The target was a CsgD family DNA-binding transcriptional regulator from Aureimonas jatrophae, or possibly one domain of it.

Target sequence: MQESQRRSEVELPTVEDMRTAWGMTPAESRLAVLMLKPMSLQDASRHLGISIETARTHLKALFAKTQTNRQAELVIRLLATARQ

Starting nanobody, numbered sequentially rather than by an antibody scheme: QVQLVETGGGLVQAGGSLRLSCAASGRSASNLNYAWFRQAPGTEREFVALILYSGAPLYADSVKGRFVISRDNDKNMAYLQMNSLKSEDTAIYYCGAIKDVNDILLILRGKLDYWGQGTQVTVSS

In silico complex, binder last:
């Protein structure tokens, strides 16, 4: 049996939930969704078709809006986003 | 080289409360991230809550609003306050710990470096 069959007890928030809760721009929300996946910021920037510098700018804005200053804490805050 | 010991389990009526404690000891028992997992008979161990060394908490959807995780860094303790208990909360509760904060998703999957032996929580209806 594959490990991928285990159910997650923490349901991922939707893009709309995160945008509503934190006042994200569309660009910021696209990055936020990817930060909940097992990928680096560099991989996320390539997936979005933006420079790593632009991705860092979006990440900084996400830190400000979620009142965090570390990526691990940002991920926790996003995972805890209230669903509508 | 970290040992975790859970205490505070027991029998409680539905609607009641319990407080679980996890004492960490040994070399490098400071600076841990803690998580609670639980396992009922015939089921897989499931995530309940975690708390980062910074104090940032995350809860499973099934316990949000009823359970509160906390920590005391001076005592190397983590706590799980369980309120409004339901029969479906009946399980063995395990404390786990790890130092790697970059692996939040691994914590959710139970990929922790240290585990306690568990404490039984039984909620009667």
């Amino acid at each position: 049996m594959q490990e991928s069959q285990r159910r997650s007890e923490v349901e991922l928030p939707t893009v709309e939930d995160m945008r509503t809760a934190w006042g994200m721009t569309p660009a910021e929300s696209r990055l936020a969704v990817l930060m909940l996946k097992p990928m680096s910021l560099q991989d996320a920037s390539r997936h979005l078709g933006i420079s790593i510098e632009t991705a860092r700018t979006h990440l900084k804005a996400l830190f400000a809006k979620t009142q965090t200053n570390r990526q691990a804490e940002l991920v926790i805050r996003l995972l805890a986003t209230a669903r509508q | 080289q970290v040992q975790l010991v859970e205490t505070g389990g027991g029998l409680v009526q539905a609607g009641g409360s319990l407080r679980l404690s996890c004492a960490a000891s040994g070399r490098s028992a400071s600076n841990l991230n803690y998580a609670w997992f639980r396992q009922a008979p015939g089921t897989e161990r499931e995530f309940v809550a975690l708390i980062l060394y910074s104090g940032a908490p995350l809860y499973a959807d099934s316990v949000k609003g009823r359970f509160v995780i906390s920590r005391d860094n001076d005592k190397n303790m983590a706590y799980l306050q369980m309120n409004s208990l339901k029969s479906e909360d009946t399980a063995i509760y395990y404390c786990g710990a790890i130092k790697d904060v970059n692996d939040i998703l691994l914590i959710l999957r139970g990929k922790l470096d240290y585990w306690g032996q568990g404490t039984q929580v039984t909620v009667s209806s």

All structures and effects on binding described here were computed, not measured.

The first step made two changes in the binder's CDR3, I104Y and L105G. I104 had rested against the target's helical residues A72, V75 and I76, and L105 against the target's K37. The variant ranked far lower than the starting design, which remained the template, and it could not be placed reliably on the target. Tyrosine may have been too large for the helix surface, while glycine removed a side chain and probably loosened the loop.

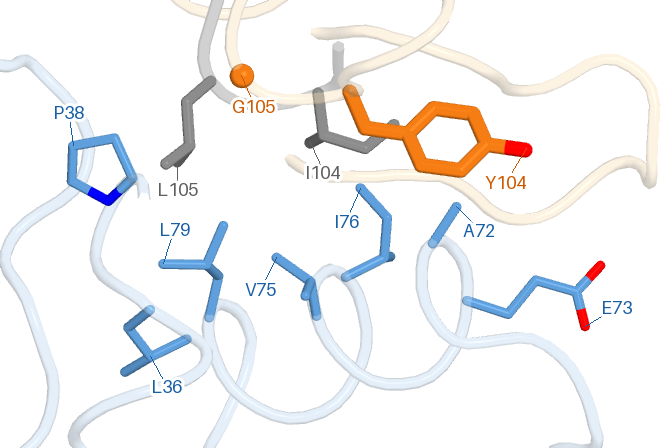
I104Y and L105G are laid onto the template's pose near target A72, V75 and I76, with old side chains gray, new ones orange and target residues blue. These views use one predicted model apiece and draw its polar contacts as dashes; only those that persist from model to model count as bonds in the text.

Next came L58M in CDR2, where the leucine had touched the target's V10, I76, L79 and A80. This design was inferior to the template by the score, and its binding pose was uncertain. Methionine is also hydrophobic, so the patch may have preferred leucine's branched, less flexible shape.

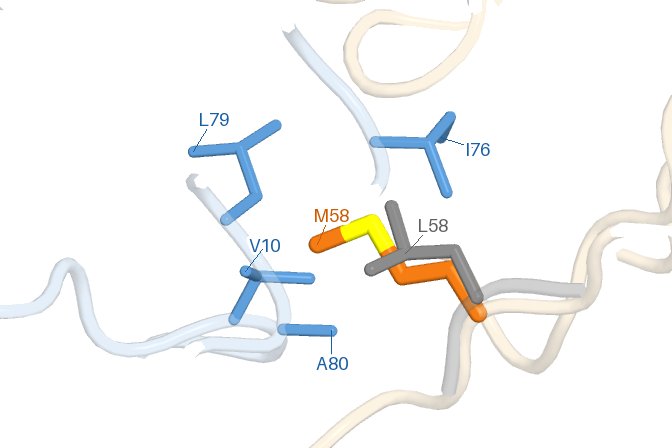
L58M is shown with target V10, I76, L79 and A80.

The third step paired L108Q with K111E in CDR3. L108 had only grazed the target's V10 and L79, and K111 had no lasting contact. The pair ranked far lower, and no dependable pose emerged. Such sparse contacts did not explain the loss, although a new polar group or a reversed charge could have disturbed the loop.

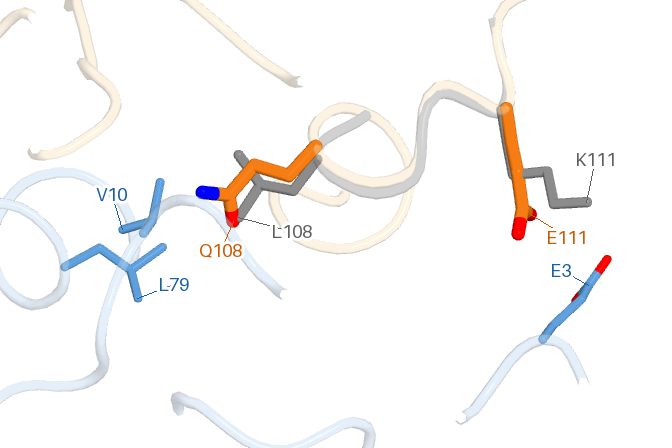
L108Q and K111E are overlaid on the template's pose with target E3, V10 and L79.

V101S and L105S then put two serines into CDR3. V101 had brushed the target's A72, while L105 had leaned on the target's K37. By the score, the result was inferior to the template. Its position on the target was unresolved, but the loss of nonpolar surface from the loop was a plausible cause.

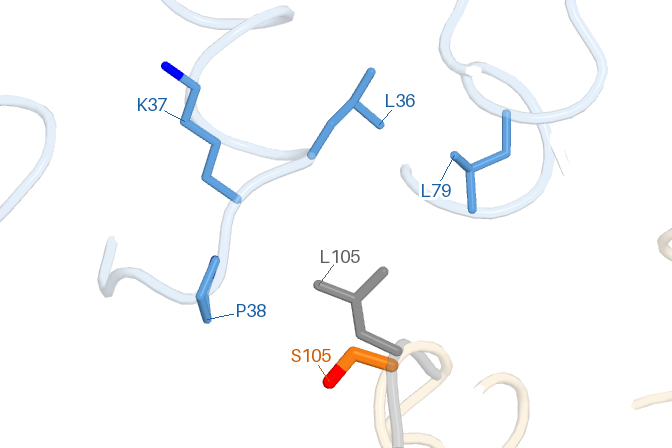
L105S is laid onto the template's pose beside target L36, K37, P38 and L79.

The fifth step combined L52E and P57I in CDR2 with I104M and R109K in CDR3. L52 had lain against the target's E73 and I76, and I104 against its A72, V75 and I76. P57 had scarcely reached target I76, and R109 had no stable partner. The combination ranked far lower and gave no trustworthy pose. A glutamate beside the target's E73 could have been repelled, though the other changes may have contributed.

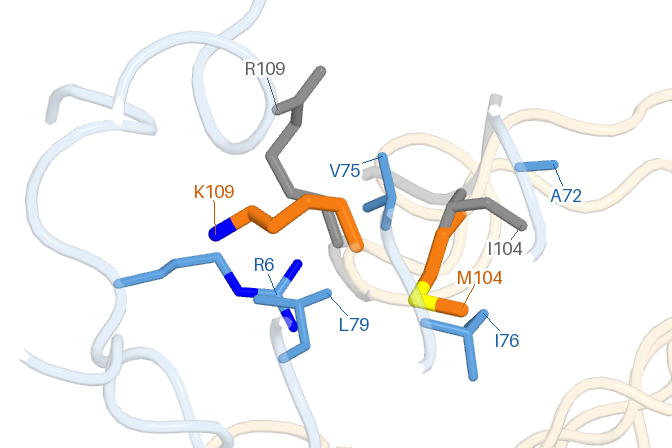
R109K and I104M are superimposed on the template's pose with target R6, A72, V75 and I76.

L52D and R109Q revisited two of those positions, the leucine against target E73 and I76 and the arginine without a partner. This variant was far inferior by the score, and its contacts could not be assigned. Both designs with an acid at binder position 52 had fared badly, which fitted repulsion from E73 and lost packing on I76, although neither tested that change alone.

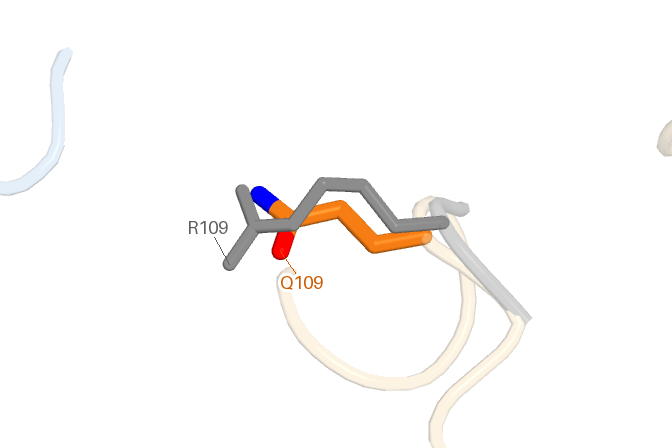
R109Q is laid onto the template's pose, with no target residue near enough to draw.

The seventh step, I104V, trimmed one carbon from the CDR3 residue facing the target's A72, V75 and I76. It ranked higher and became the template. Valine kept all of those contacts, and the binder's neighboring L105 now also reached target L36. The smaller side chain, still branched and hydrophobic, may have let the loop settle more closely against the target.

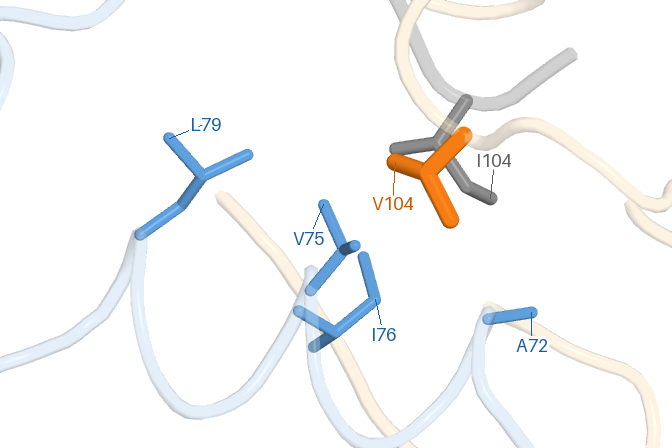
I104V is shown against target A72, V75, I76 and L79.

On this template, Y34F in CDR1 was combined with D103G, L105Y and L112A in CDR3. L105 had covered the target's L36, K37 and P38, and D103 had just reached P38, while Y34 and L112 had no persistent target contact. The variant ranked far lower. With no reliable pose, the cause stayed open: tyrosine might have fitted poorly at position 105, or the other changes might have altered the loop's shape and support.

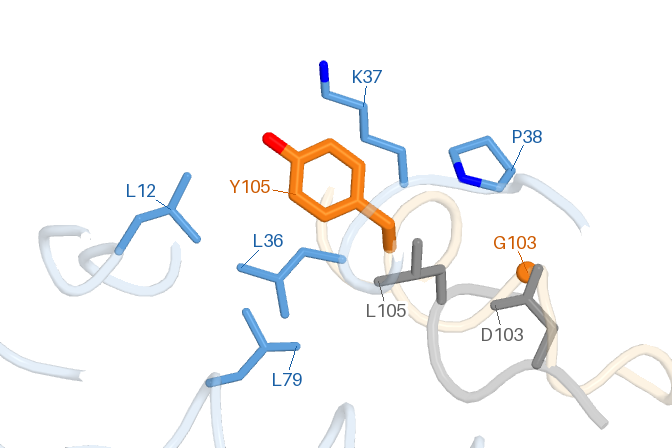
L105Y and D103G appear with target residues including L36, K37 and P38.

The ninth step introduced A56S in CDR2 and N102V in CDR3. A56 had lightly touched the target's E73 and I76, and N102 had made no steady contact. The design was superior by the score, so both changes entered the template. S56 formed a hydrogen bond to target E73 and V102 grazed target A72, while the binder's L58 lost contact with target A80. A small hydroxyl donor suits a carboxylate and offered a likely reason for the gain, but its effect was not separated from the valine's.

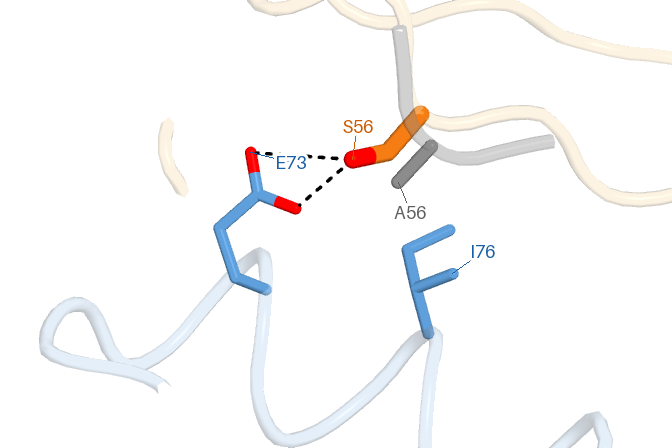
A56S is shown beside target E73 and I76.

S28T in CDR1 followed, together with D103N, L105M and L106F in CDR3. Of the old residues, only L105 had held a steady contact in this template, with the target's L36, K37 and P38. This set ranked higher and was carried forward whole.

N103 made hydrogen bonds to the target backbone at M35, K37 and M39. M105 kept the leucine's partners and added target V75, F106 lay against target P38 and M39, and T28 remained unengaged. The binder's V102 now packed against target Q71 and formed a backbone-to-backbone hydrogen bond with target A72. Elsewhere, binder D61 gained contact with target V10, while E46 and F47 lost their packing against target E9, and L58 against target I76. Unlike aspartate, asparagine can donate side-chain hydrogen bonds to backbone carbonyls. That ability and the wider nonpolar contact probably anchored CDR3, though no single change could be credited.

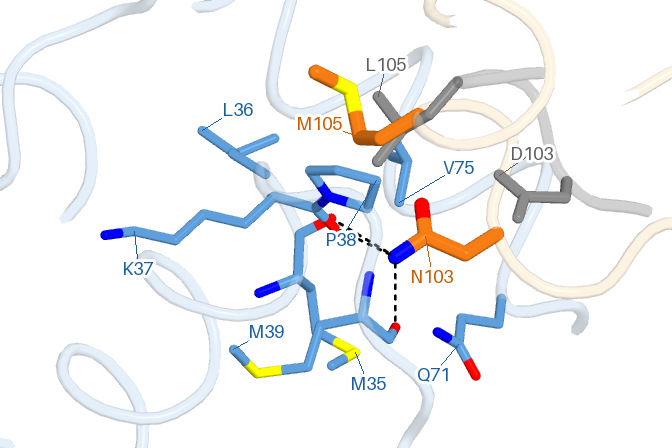
L105M and D103N are shown with target M35, L36, K37, P38, M39 and V75.

The eleventh step tried P57T in CDR2 and I98N in CDR3. P57 had skimmed the target's I76, and I98 had no regular partner on the target. The variant ranked about level with the template, which was kept. The new residues were as peripheral as the old, which probably explained the tolerance. Added contacts from binder E46 and A60 to target E9 brought no evident benefit.

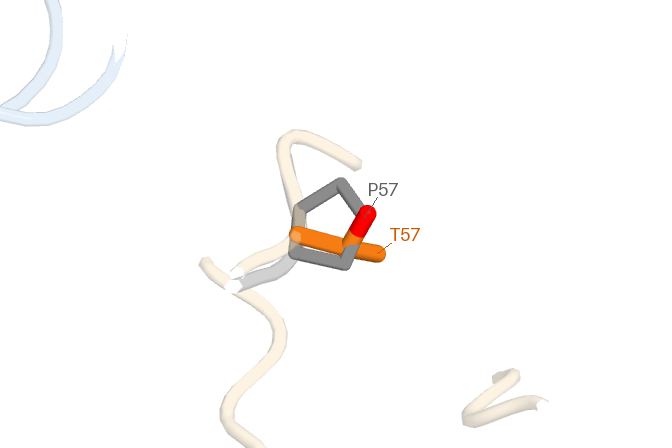
P57T is shown with no target residue close enough to draw.

L108F was then tested alone, at a CDR3 leucine that by now rested on the target's S8 and V10. The score judged it far inferior. Phenylalanine touched target V10 and L79, and binder D61 gained packing against target E9, so the contacts offered no clear explanation. The ring may have been too bulky to fit without strain.

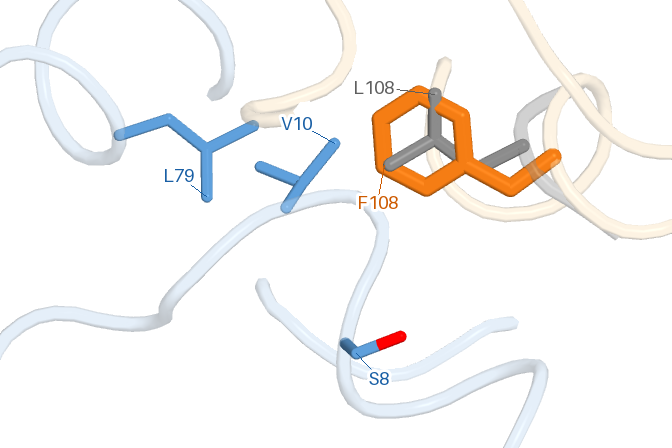
L108F appears with target S8, V10 and L79.

L108V shortened the same leucine, which faced target S8 and V10. The ranking hardly moved, and the template stayed as it was. Valine made no steady target contact, while binder L58 picked up target V10. Direct packing from position 108 therefore seemed dispensable, with a smaller aliphatic residue tolerated much better than an aromatic one.

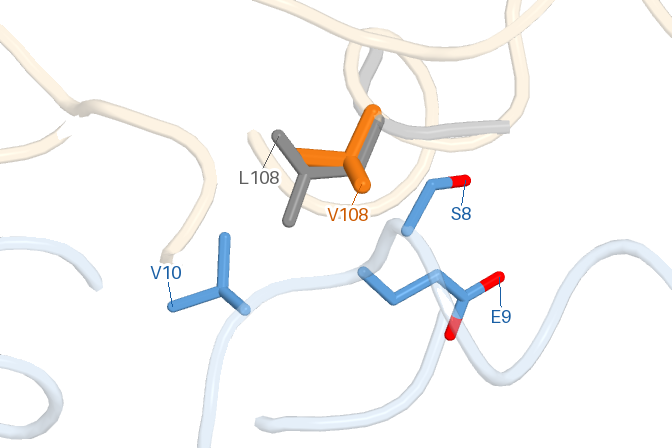
L108V appears with target S8, E9 and V10.

The fourteenth step joined P57T with V101I and R109H. P57 and V101 had made glancing contacts with target I76 and A72, respectively. R109 had lain against target P38, close to the positive charge of target R6. By the score this design was about equal to the template, and it was not adopted. T57 and I101 kept the light contacts, and H109 stayed on P38 without the pairing of like charges. Binder E46 gained packing on target E9, but D61 lost target V10 and V104 lost target A72, which may have offset any electrostatic relief.

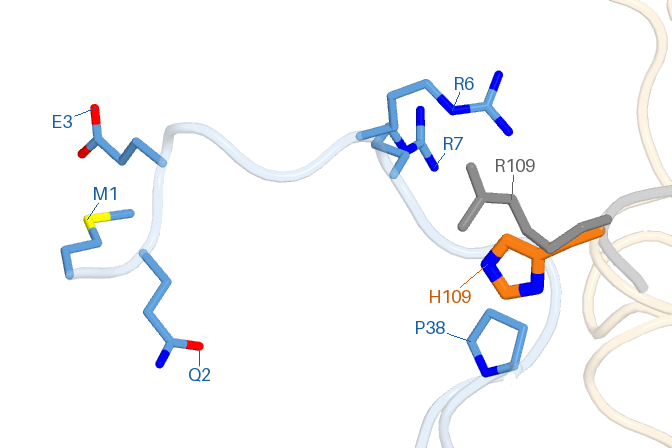
R109H is shown with target residues including R6, R7 and P38.

P57T, L108V and R109H were next made together. They replaced the proline at the edge of target I76, the leucine on target S8 and V10, and the arginine near target P38 and R6. The combination ranked higher and became the template. T57 and V108 only brushed target I76 and V10, respectively, H109 retained P38, and binder L52 lost a contact with target A72. A mostly neutral histidine plausibly eased repulsion from R6. However, each change had already appeared in a design that merely tied, so the benefit seemed to depend on the surrounding sequence.

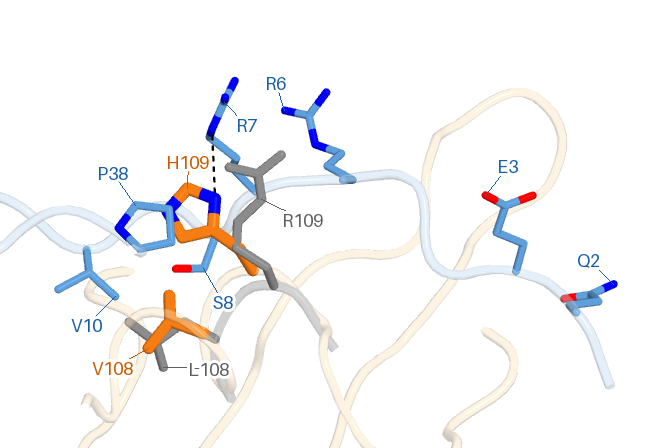
R109H and L108V are shown with target R6, S8, V10 and P38.

The sixteenth step made L50Y in CDR2, where the leucine now had only marginal contact with the target's I76. It ranked far lower than the template. Tyrosine engaged I76 no better, binder L52 lost its packing there, and both S54 and S56 lost their hydrogen bonds to target E73. The larger ring probably displaced CDR2 from the target helix.

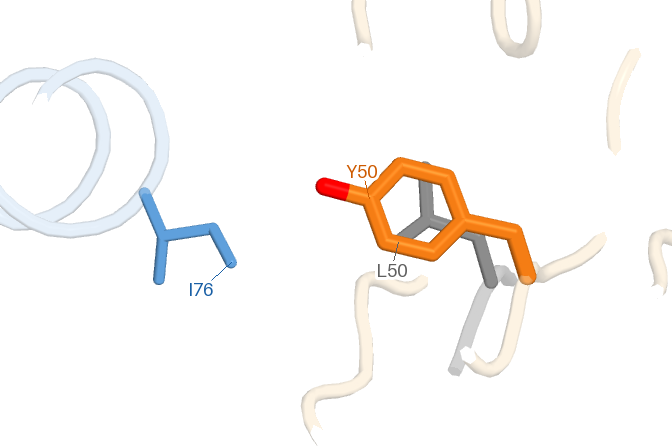
L50Y is shown beside target I76.

The best design overall was the template from the fifteenth step, carrying S28T, A56S, P57T, N102V, D103N, I104V, L105M, L106F, L108V and R109H. It ranked far higher than the starting nanobody, and its interface was predicted with confidence.

Final sequence: QVQLVETGGGLVQAGGSLRLSCAASGRTASNLNYAWFRQAPGTEREFVALILYSGSTLYADSVKGRFVISRDNDKNMAYLQMNSLKSEDTAIYYCGAIKDVVNVMFIVHGKLDYWGQGTQVTVSS

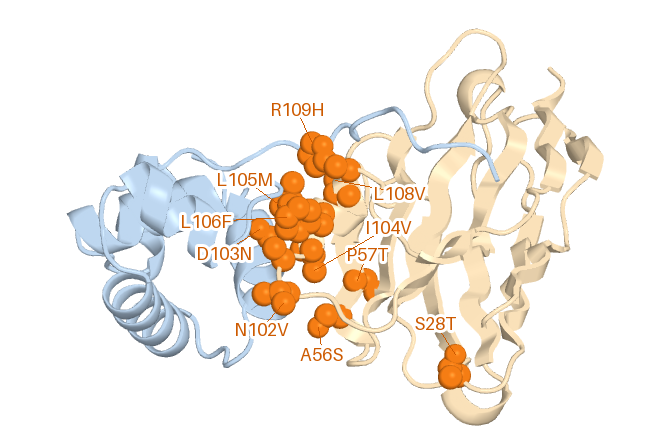
The whole final complex is shown with the target pale blue, the binder pale orange and side chains that differ from the start as orange spheres.

The predictions favored a binder that covered the target's helix around A72, V75, I76 and L79 with aliphatic side chains: leucines at 52 and 58 and a compact valine at 104. Beside that patch, the target's E73 was suited by small hydrogen-bond donors, the serines at 54 and 56. For the target stretch from M35 to M39, the favored CDR3 offered an amide at 103 to bond with the backbone, a flexible methionine at 105 and an aromatic ring at 106, with histidine at 109 against P38. Backbone hydrogen bonds from binder V102 to target A72 and from framework D61 to target E9 completed the modelled interface, along with framework F47 on target V10.

The clearest things to avoid, because they were tested singly, were aromatic bulk at binder positions 50 and 108 and methionine at 58. Evidence from combined changes also argued against an acid at 52, large residues at 104, and glycine, serine or tyrosine at 105. More tentatively, the predictions favored keeping positive charge away from the target's R6.